Substitutions in a minibinder against a Bacillaceae glutaredoxin family protein

The target was a glutaredoxin family protein from Bacillaceae.

Target sequence: MKEQSIIVYSQPGCPPCSFVKELLSSQSLSFIEKDIKKDPAARKELIEKYKAMSTPVVLIGDQVLYSSDIGKLLEVIESSKKKDTY

Starting minibinder: SRHQLRQLARLLKRAIRSFTRMLRSLQARLAAAGGRSPRLKREIRDLKRFIRQLKMLHRMVMRKLN

All structures and binding outcomes here were computed, and experiments might show something different.

Round 1. The binder received L11Y in helix 1 and F50W in helix 2. L11 had rested against target F19, E22 and L23, and F50 against target P16 and F19. The variant was a poorer predicted binder than the start, which remained the working design. It could not be placed reliably on the target. One or both larger rings may have crowded the surface around target F19.

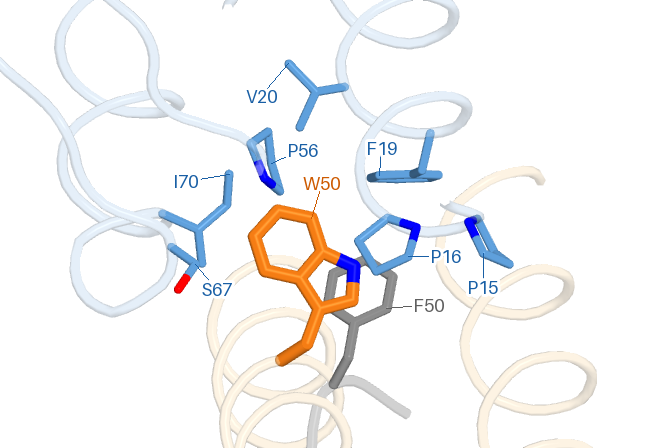
F50W is shown with the old side chain in gray, the new one in orange and target residues, including P15, P16, F19 and I70, in blue. In every panel, a dashed line is a polar contact in that particular model; a bond that most other predictions lack is treated as absent in the text.

Round 2. Helix 1 of the binder was altered by L8I and F19W. L8 had touched target L74, while the binder's F19 had met target P15 and F19. This pair was far superior by the score and was carried into the working design. I8 reached target L23 and Q27 as well as L74, W19 kept only P15, and binder K64 gained a salt bridge to target E78, although binder M22 left P15. Isoleucine, which branches close to the backbone, may have fitted better between the target helices, but neither substitution was tested alone.

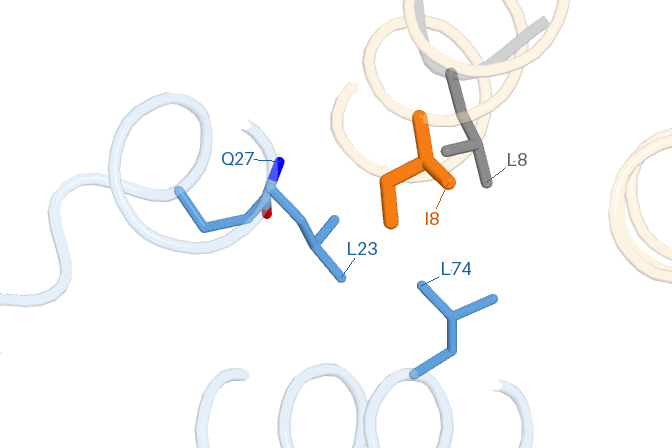
L8I is shown beside target L23, Q27 and L74.

Round 3. R14W replaced a helix 1 arginine that formed a salt bridge with target E22, and F50H replaced a ring that now lay against target P15, P16, F19 and I70. The variant greatly underperformed the working design in silico. W14 found no lasting partner and H50 retained only P16, though binder W19 and M22 picked up contacts nearby. The smaller, more polar histidine probably covered this nonpolar patch poorly, and the lost salt bridge may also have mattered.

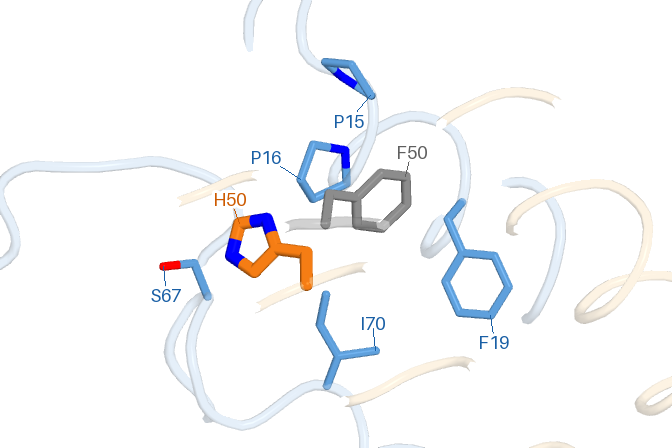
F50H is shown with target P15, P16, F19, S67 and I70.

Round 4. I8W and L47W put a tryptophan in each binder helix. I8 had been seated among target L23, Q27 and L74, and L47 had leaned on target P15. The combination was predicted to be severely damaging. No dependable bound arrangement emerged, so the idea that an indole ring was too bulky for one or both sites remained an inference.

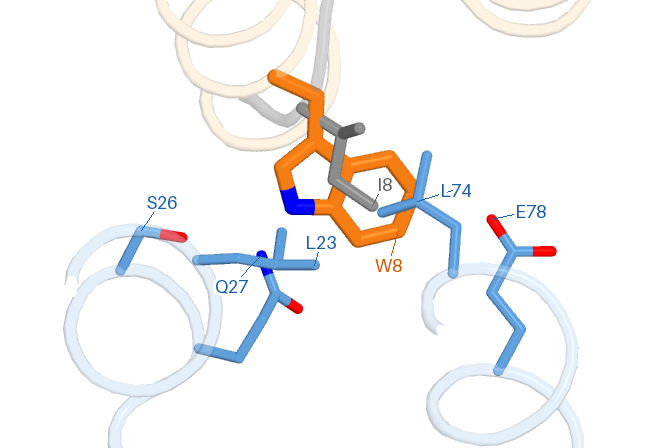
I8W is shown among target L23, S26, Q27, L74 and E78.

Round 5. I8A and F50V shortened the binder side chains that covered target L23, Q27 and L74 and target P15, P16, F19 and I70, respectively. By the score, the result was far inferior to the working design. Its position on the target was uncertain. Removing so much nonpolar surface from both sites plausibly left too little to hold the binder in place.

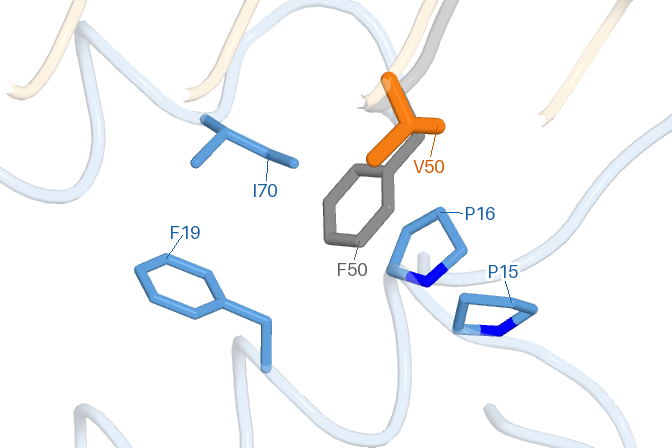
F50V is shown near target P15, P16, F19 and I70, with the variant laid onto the earlier design's pose.

Round 6. The substitutions I8N and A15F both fell in helix 1, where I8 contacted target L23, Q27 and L74 and A15 sat against target F19. They produced a poorer predicted binder. N8 formed a hydrogen bond to Q27 but left both leucines, and F15 spread over target S18, F19 and E22. The hydrogen bond probably did not repay the lost hydrophobic packing, and the new ring may have been too large for the space.

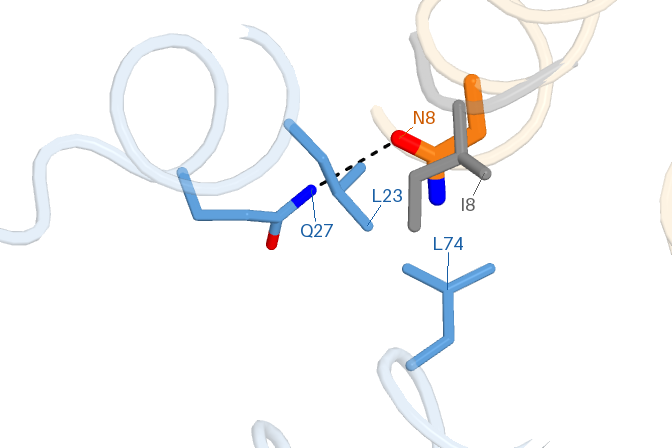
I8N is shown with target L23, Q27 and L74.

Round 7. L12F in helix 1 was paired with F50I. Both original binder residues touched target F19, and F50 also met target P15, P16 and I70. In silico, the pair underperformed by a wide margin. The modelled complex was too uncertain to assign contacts. A ring added at position 12 apparently could not stand in for the one removed from position 50.

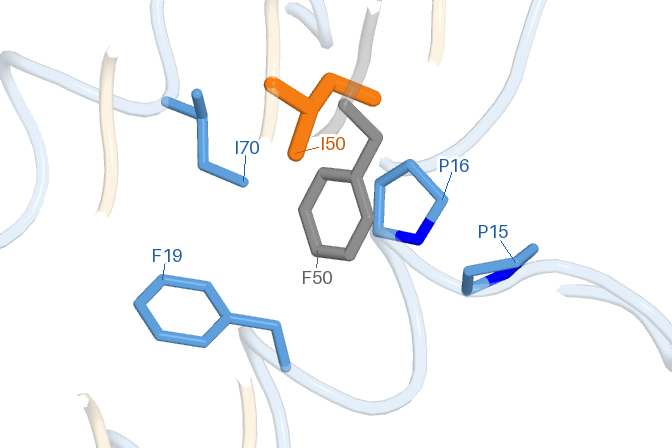
F50I is shown beside target P15, P16, F19 and I70.

Round 8. Q4E and W19Y changed helix 1 residues that lay against target K81 and P15, respectively. The substitutions were predicted to be tolerated, with no clear gain, and the working design stayed as it was. E4 added a salt bridge to its contact with K81, and Y19 stayed on P15 while forming a hydrogen bond to its backbone. These polar interactions may have only offset the cost of shedding water.

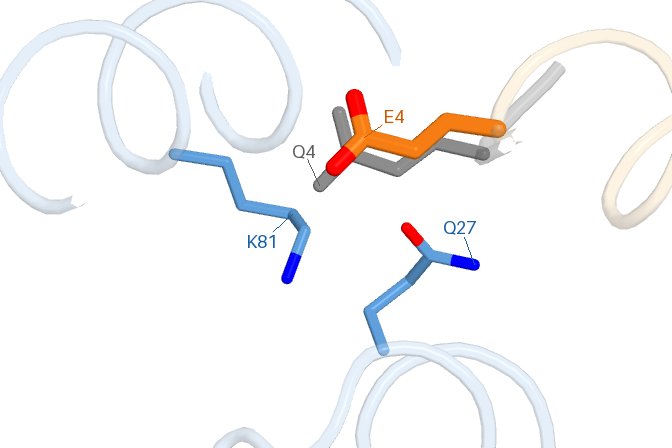
Q4E is shown with target Q27 and K81.

Round 9. W19Y was combined with L57A in helix 2. Binder W19 had touched target P15, and L57 had touched target I70 and L74. The variant was about level by the score and was not carried forward. Y19 again packed against P15 and bonded to its backbone, while A57 kept I70 alone. The reach from position 57 to L74 therefore seemed dispensable.

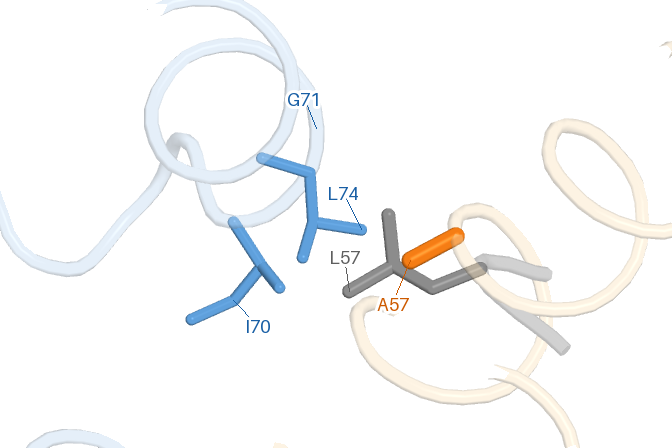
L57A is shown near target I70, G71 and L74.

Round 10. I8L and L57M exchanged hydrophobic binder residues that shared target L74, with I8 also on target L23 and Q27 and L57 on target I70. The outcome was inferior by the score. L8 held L23 and L74 but lost Q27, and M57 shifted to target F19 and G71. Since both sites stayed nonpolar, side-chain shape was the likelier cause, though either substitution could have been responsible.

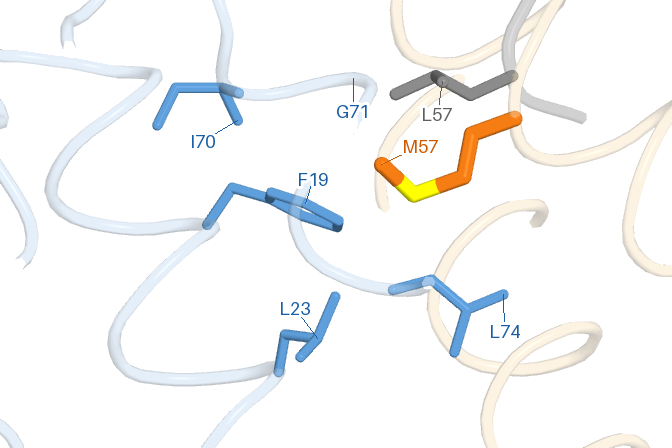
L57M is shown among target F19, L23, I70, G71 and L74.

Round 11. The binder next received I8V and F50M. I8 had spanned target L23, Q27 and L74, and F50 had covered target P15, P16, F19 and I70. This variant underperformed the working design in silico. V8 no longer reached Q27 and M50 touched only P16, while binder W19 extended to target P16 and F19 and binder M22 to P15. That rearrangement apparently did not make up for a shorter side chain at position 8 and a flexible chain in place of a flat ring at position 50.

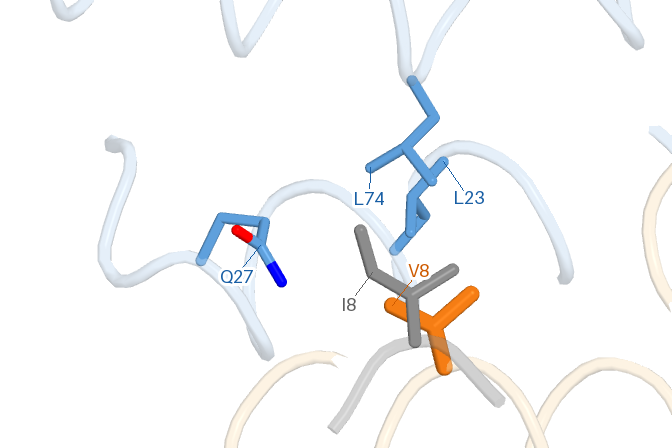
I8V is shown with target L23, Q27 and L74.

Round 12. L12F and L54I altered a leucine on each binder helix, both in contact with target F19. A much poorer predicted binder resulted. Both new residues still met F19, and F12 also reached target L74, which binder L57 lost. The contacts did not explain so large a decline, although added bulk or altered branching might have strained the fit around F19.

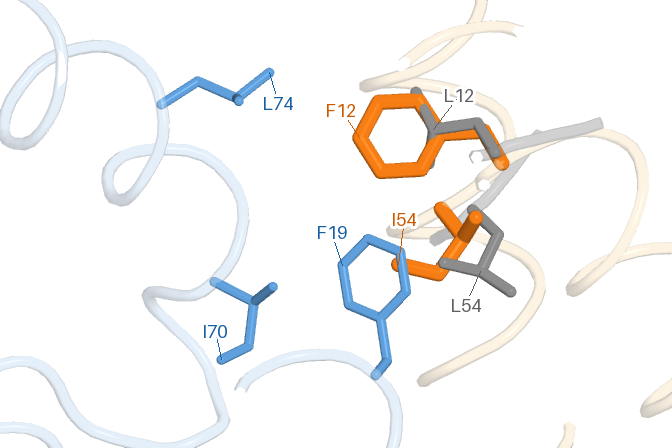
L12F and L54I are shown with target F19, I70 and L74.

Round 13. I8V and L11A trimmed neighbouring turns of helix 1, where I8 met target L23, Q27 and L74 and L11 met target F19, E22 and L23. Together they were predicted to be highly damaging. V8 kept the two leucines, but A11 had no persistent contact with the target. The loss of L11's cover over F19 and L23 was a likely contributor, though it was not isolated.

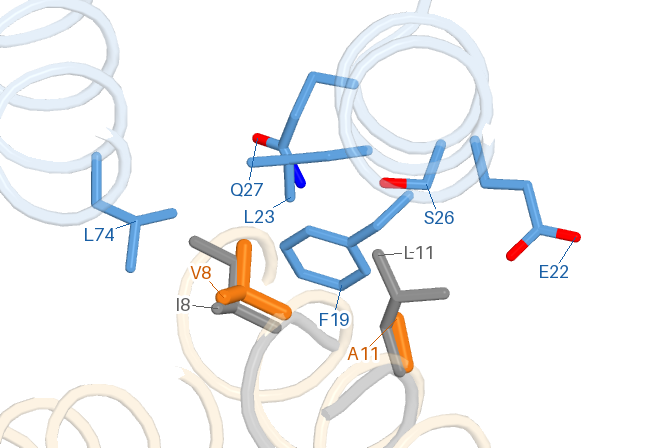
I8V and L11A are shown beside target F19, E22, L23, Q27 and L74.

Round 14. I8S placed a small polar group where the binder had touched target L23, Q27 and L74, and K64E reversed the helix 2 charge that paired with target E78. The variant was inferior to the working design by the score. S8 formed a hydrogen bond to Q27 and stayed against L74 but lost L23, and E64 made no stable contact. Reduced nonpolar burial and repulsion from E78 were both plausible causes.

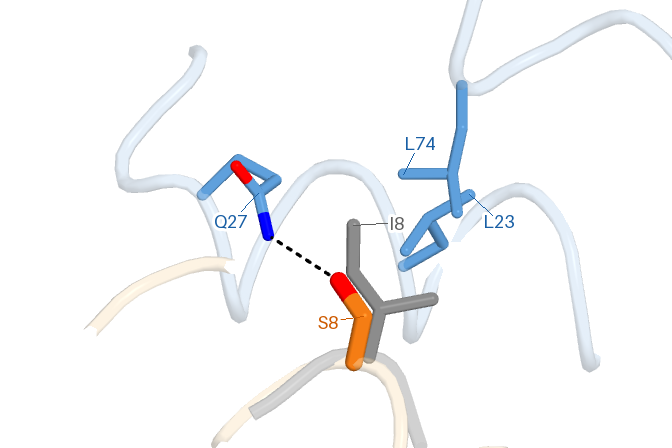
I8S is shown near target L23, Q27 and L74.

Round 15. Q4D was introduced with L57A. Binder Q4 had rested on target K81, and L57 on target I70 and L74. The variant outperformed the working design in silico and replaced it. D4 formed a salt bridge with K81, A57 retained I70, and binder L54 also came against I70. Because glutamate had made the same bridge in round 8 and L57A had appeared in round 9, both without gain, the benefit may have depended on aspartate's shorter reach or on the combination.

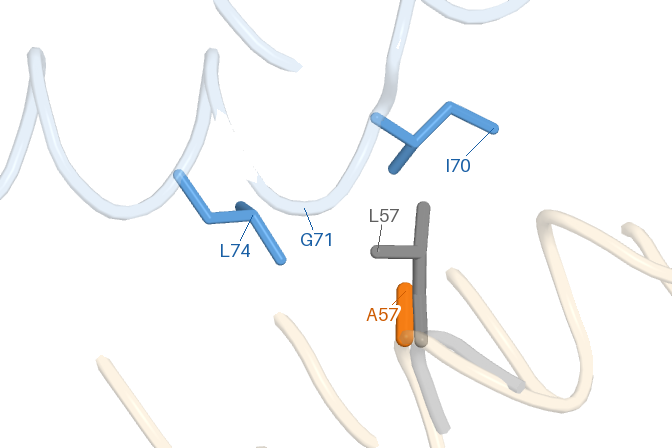
L57A is shown with target I70, G71 and L74.

Round 16. S18R in helix 1 and R63N in helix 2 changed binder residues that had no regular contact with the target. The pair was predicted to be advantageous, and both substitutions joined the working design. R18 only grazed the target's own S18, N63 remained unengaged, and binder R14 lost its salt bridge to target E22. These contacts did not account for the gain, but they suggested that the R14 bridge was not essential.

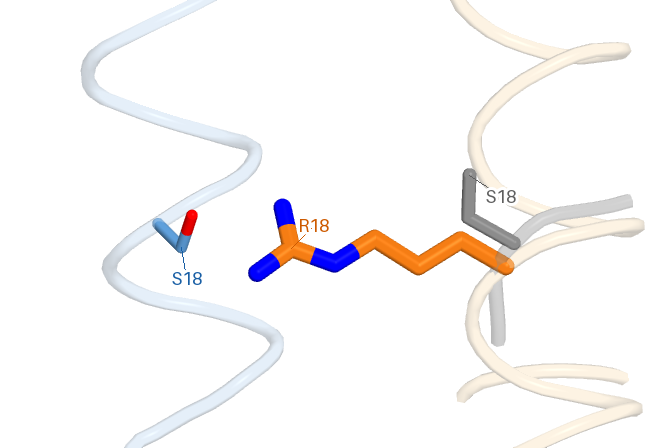
The binder substitution S18R is shown beside target S18.

Round 17. I8Q was tested with A57L, which restored the earlier leucine. Binder I8 had contacted target L23, Q27 and L74, and A57 had contacted target I70. The result was a poorer predicted binder than the working design. Q8 held only L74, and L57 touched I70 and target G71, while binder M60 lost G71. Glutamine probably suited the leucine-lined site less well, and the larger residue at position 57 may have displaced M60.

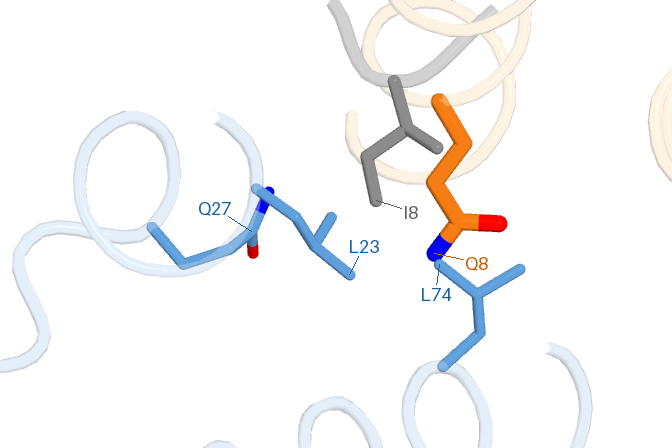
I8Q is shown with target L23, Q27 and L74.

Round 18. A15R and F50I replaced binder residues that both lay on target F19, with F50 also covering target P15, P16 and I70. By the score, this variant was far inferior. R15 stayed on F19, both it and binder R14 formed salt bridges to target E22, and binder W19 reached target F19. However, I50 kept only P16, and binder A57 lost I70. The new charge pairs apparently could not offset the thinner packing by helix 2, and arginine may also have crowded position 15.

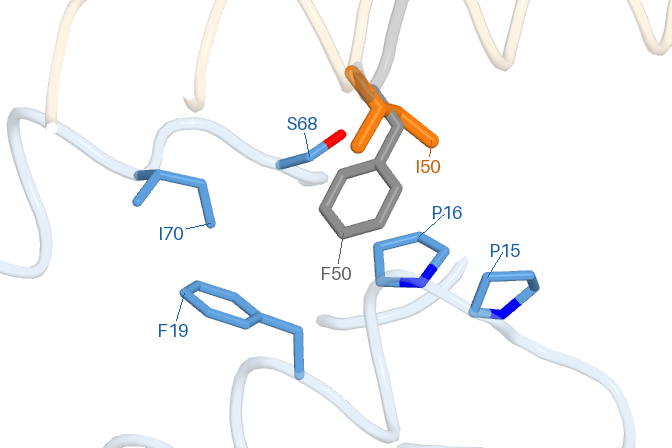
F50I is shown among target P15, P16, F19, S68 and I70.

The best design overall came from round 16 and was a far better predicted binder than the start, with a confidently modelled interface. It carried Q4D, L8I, S18R, F19W, L57A and R63N.

Final minibinder: SRHDLRQIARLLKRAIRRWTRMLRSLQARLAAAGGRSPRLKREIRDLKRFIRQLKMAHRMVMNKLN

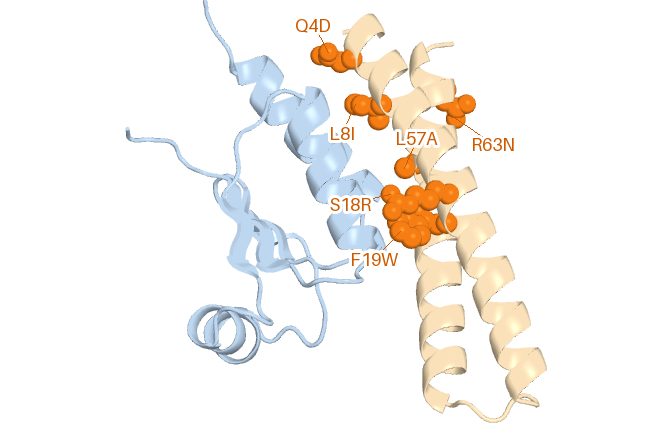
The whole final complex is shown with the target in pale blue, the binder in pale orange and the side chains that differ from the start as orange spheres.

The predictions favored a closely fitted hydrophobic face, although paired substitutions left each single-position preference an inference. The most consistent preferences were isoleucine at binder position 8, against target L23, Q27 and L74, and phenylalanine at position 50, across target P15, P16, F19 and I70. Around target F19, they favored leucines at binder positions 11, 12 and 54 and a small alanine at 15. Target P15 was covered by binder L47 and by tryptophan or tyrosine at position 19, while alanine sufficed at 57 against target I70, next to binder M60 on target G71.

At the rim, the favored design paired binder D4 with target K81 and binder K64 with target E78, and binder Q7 formed hydrogen bonds to target Q27 and the backbone of S26. The predictions argued against replacing I8 or F50, shrinking L11, adding bulk at binder positions 11, 12, 15 or 47, reversing the charge at 64, or trading nonpolar packing for extra hydrogen bonds and salt bridges.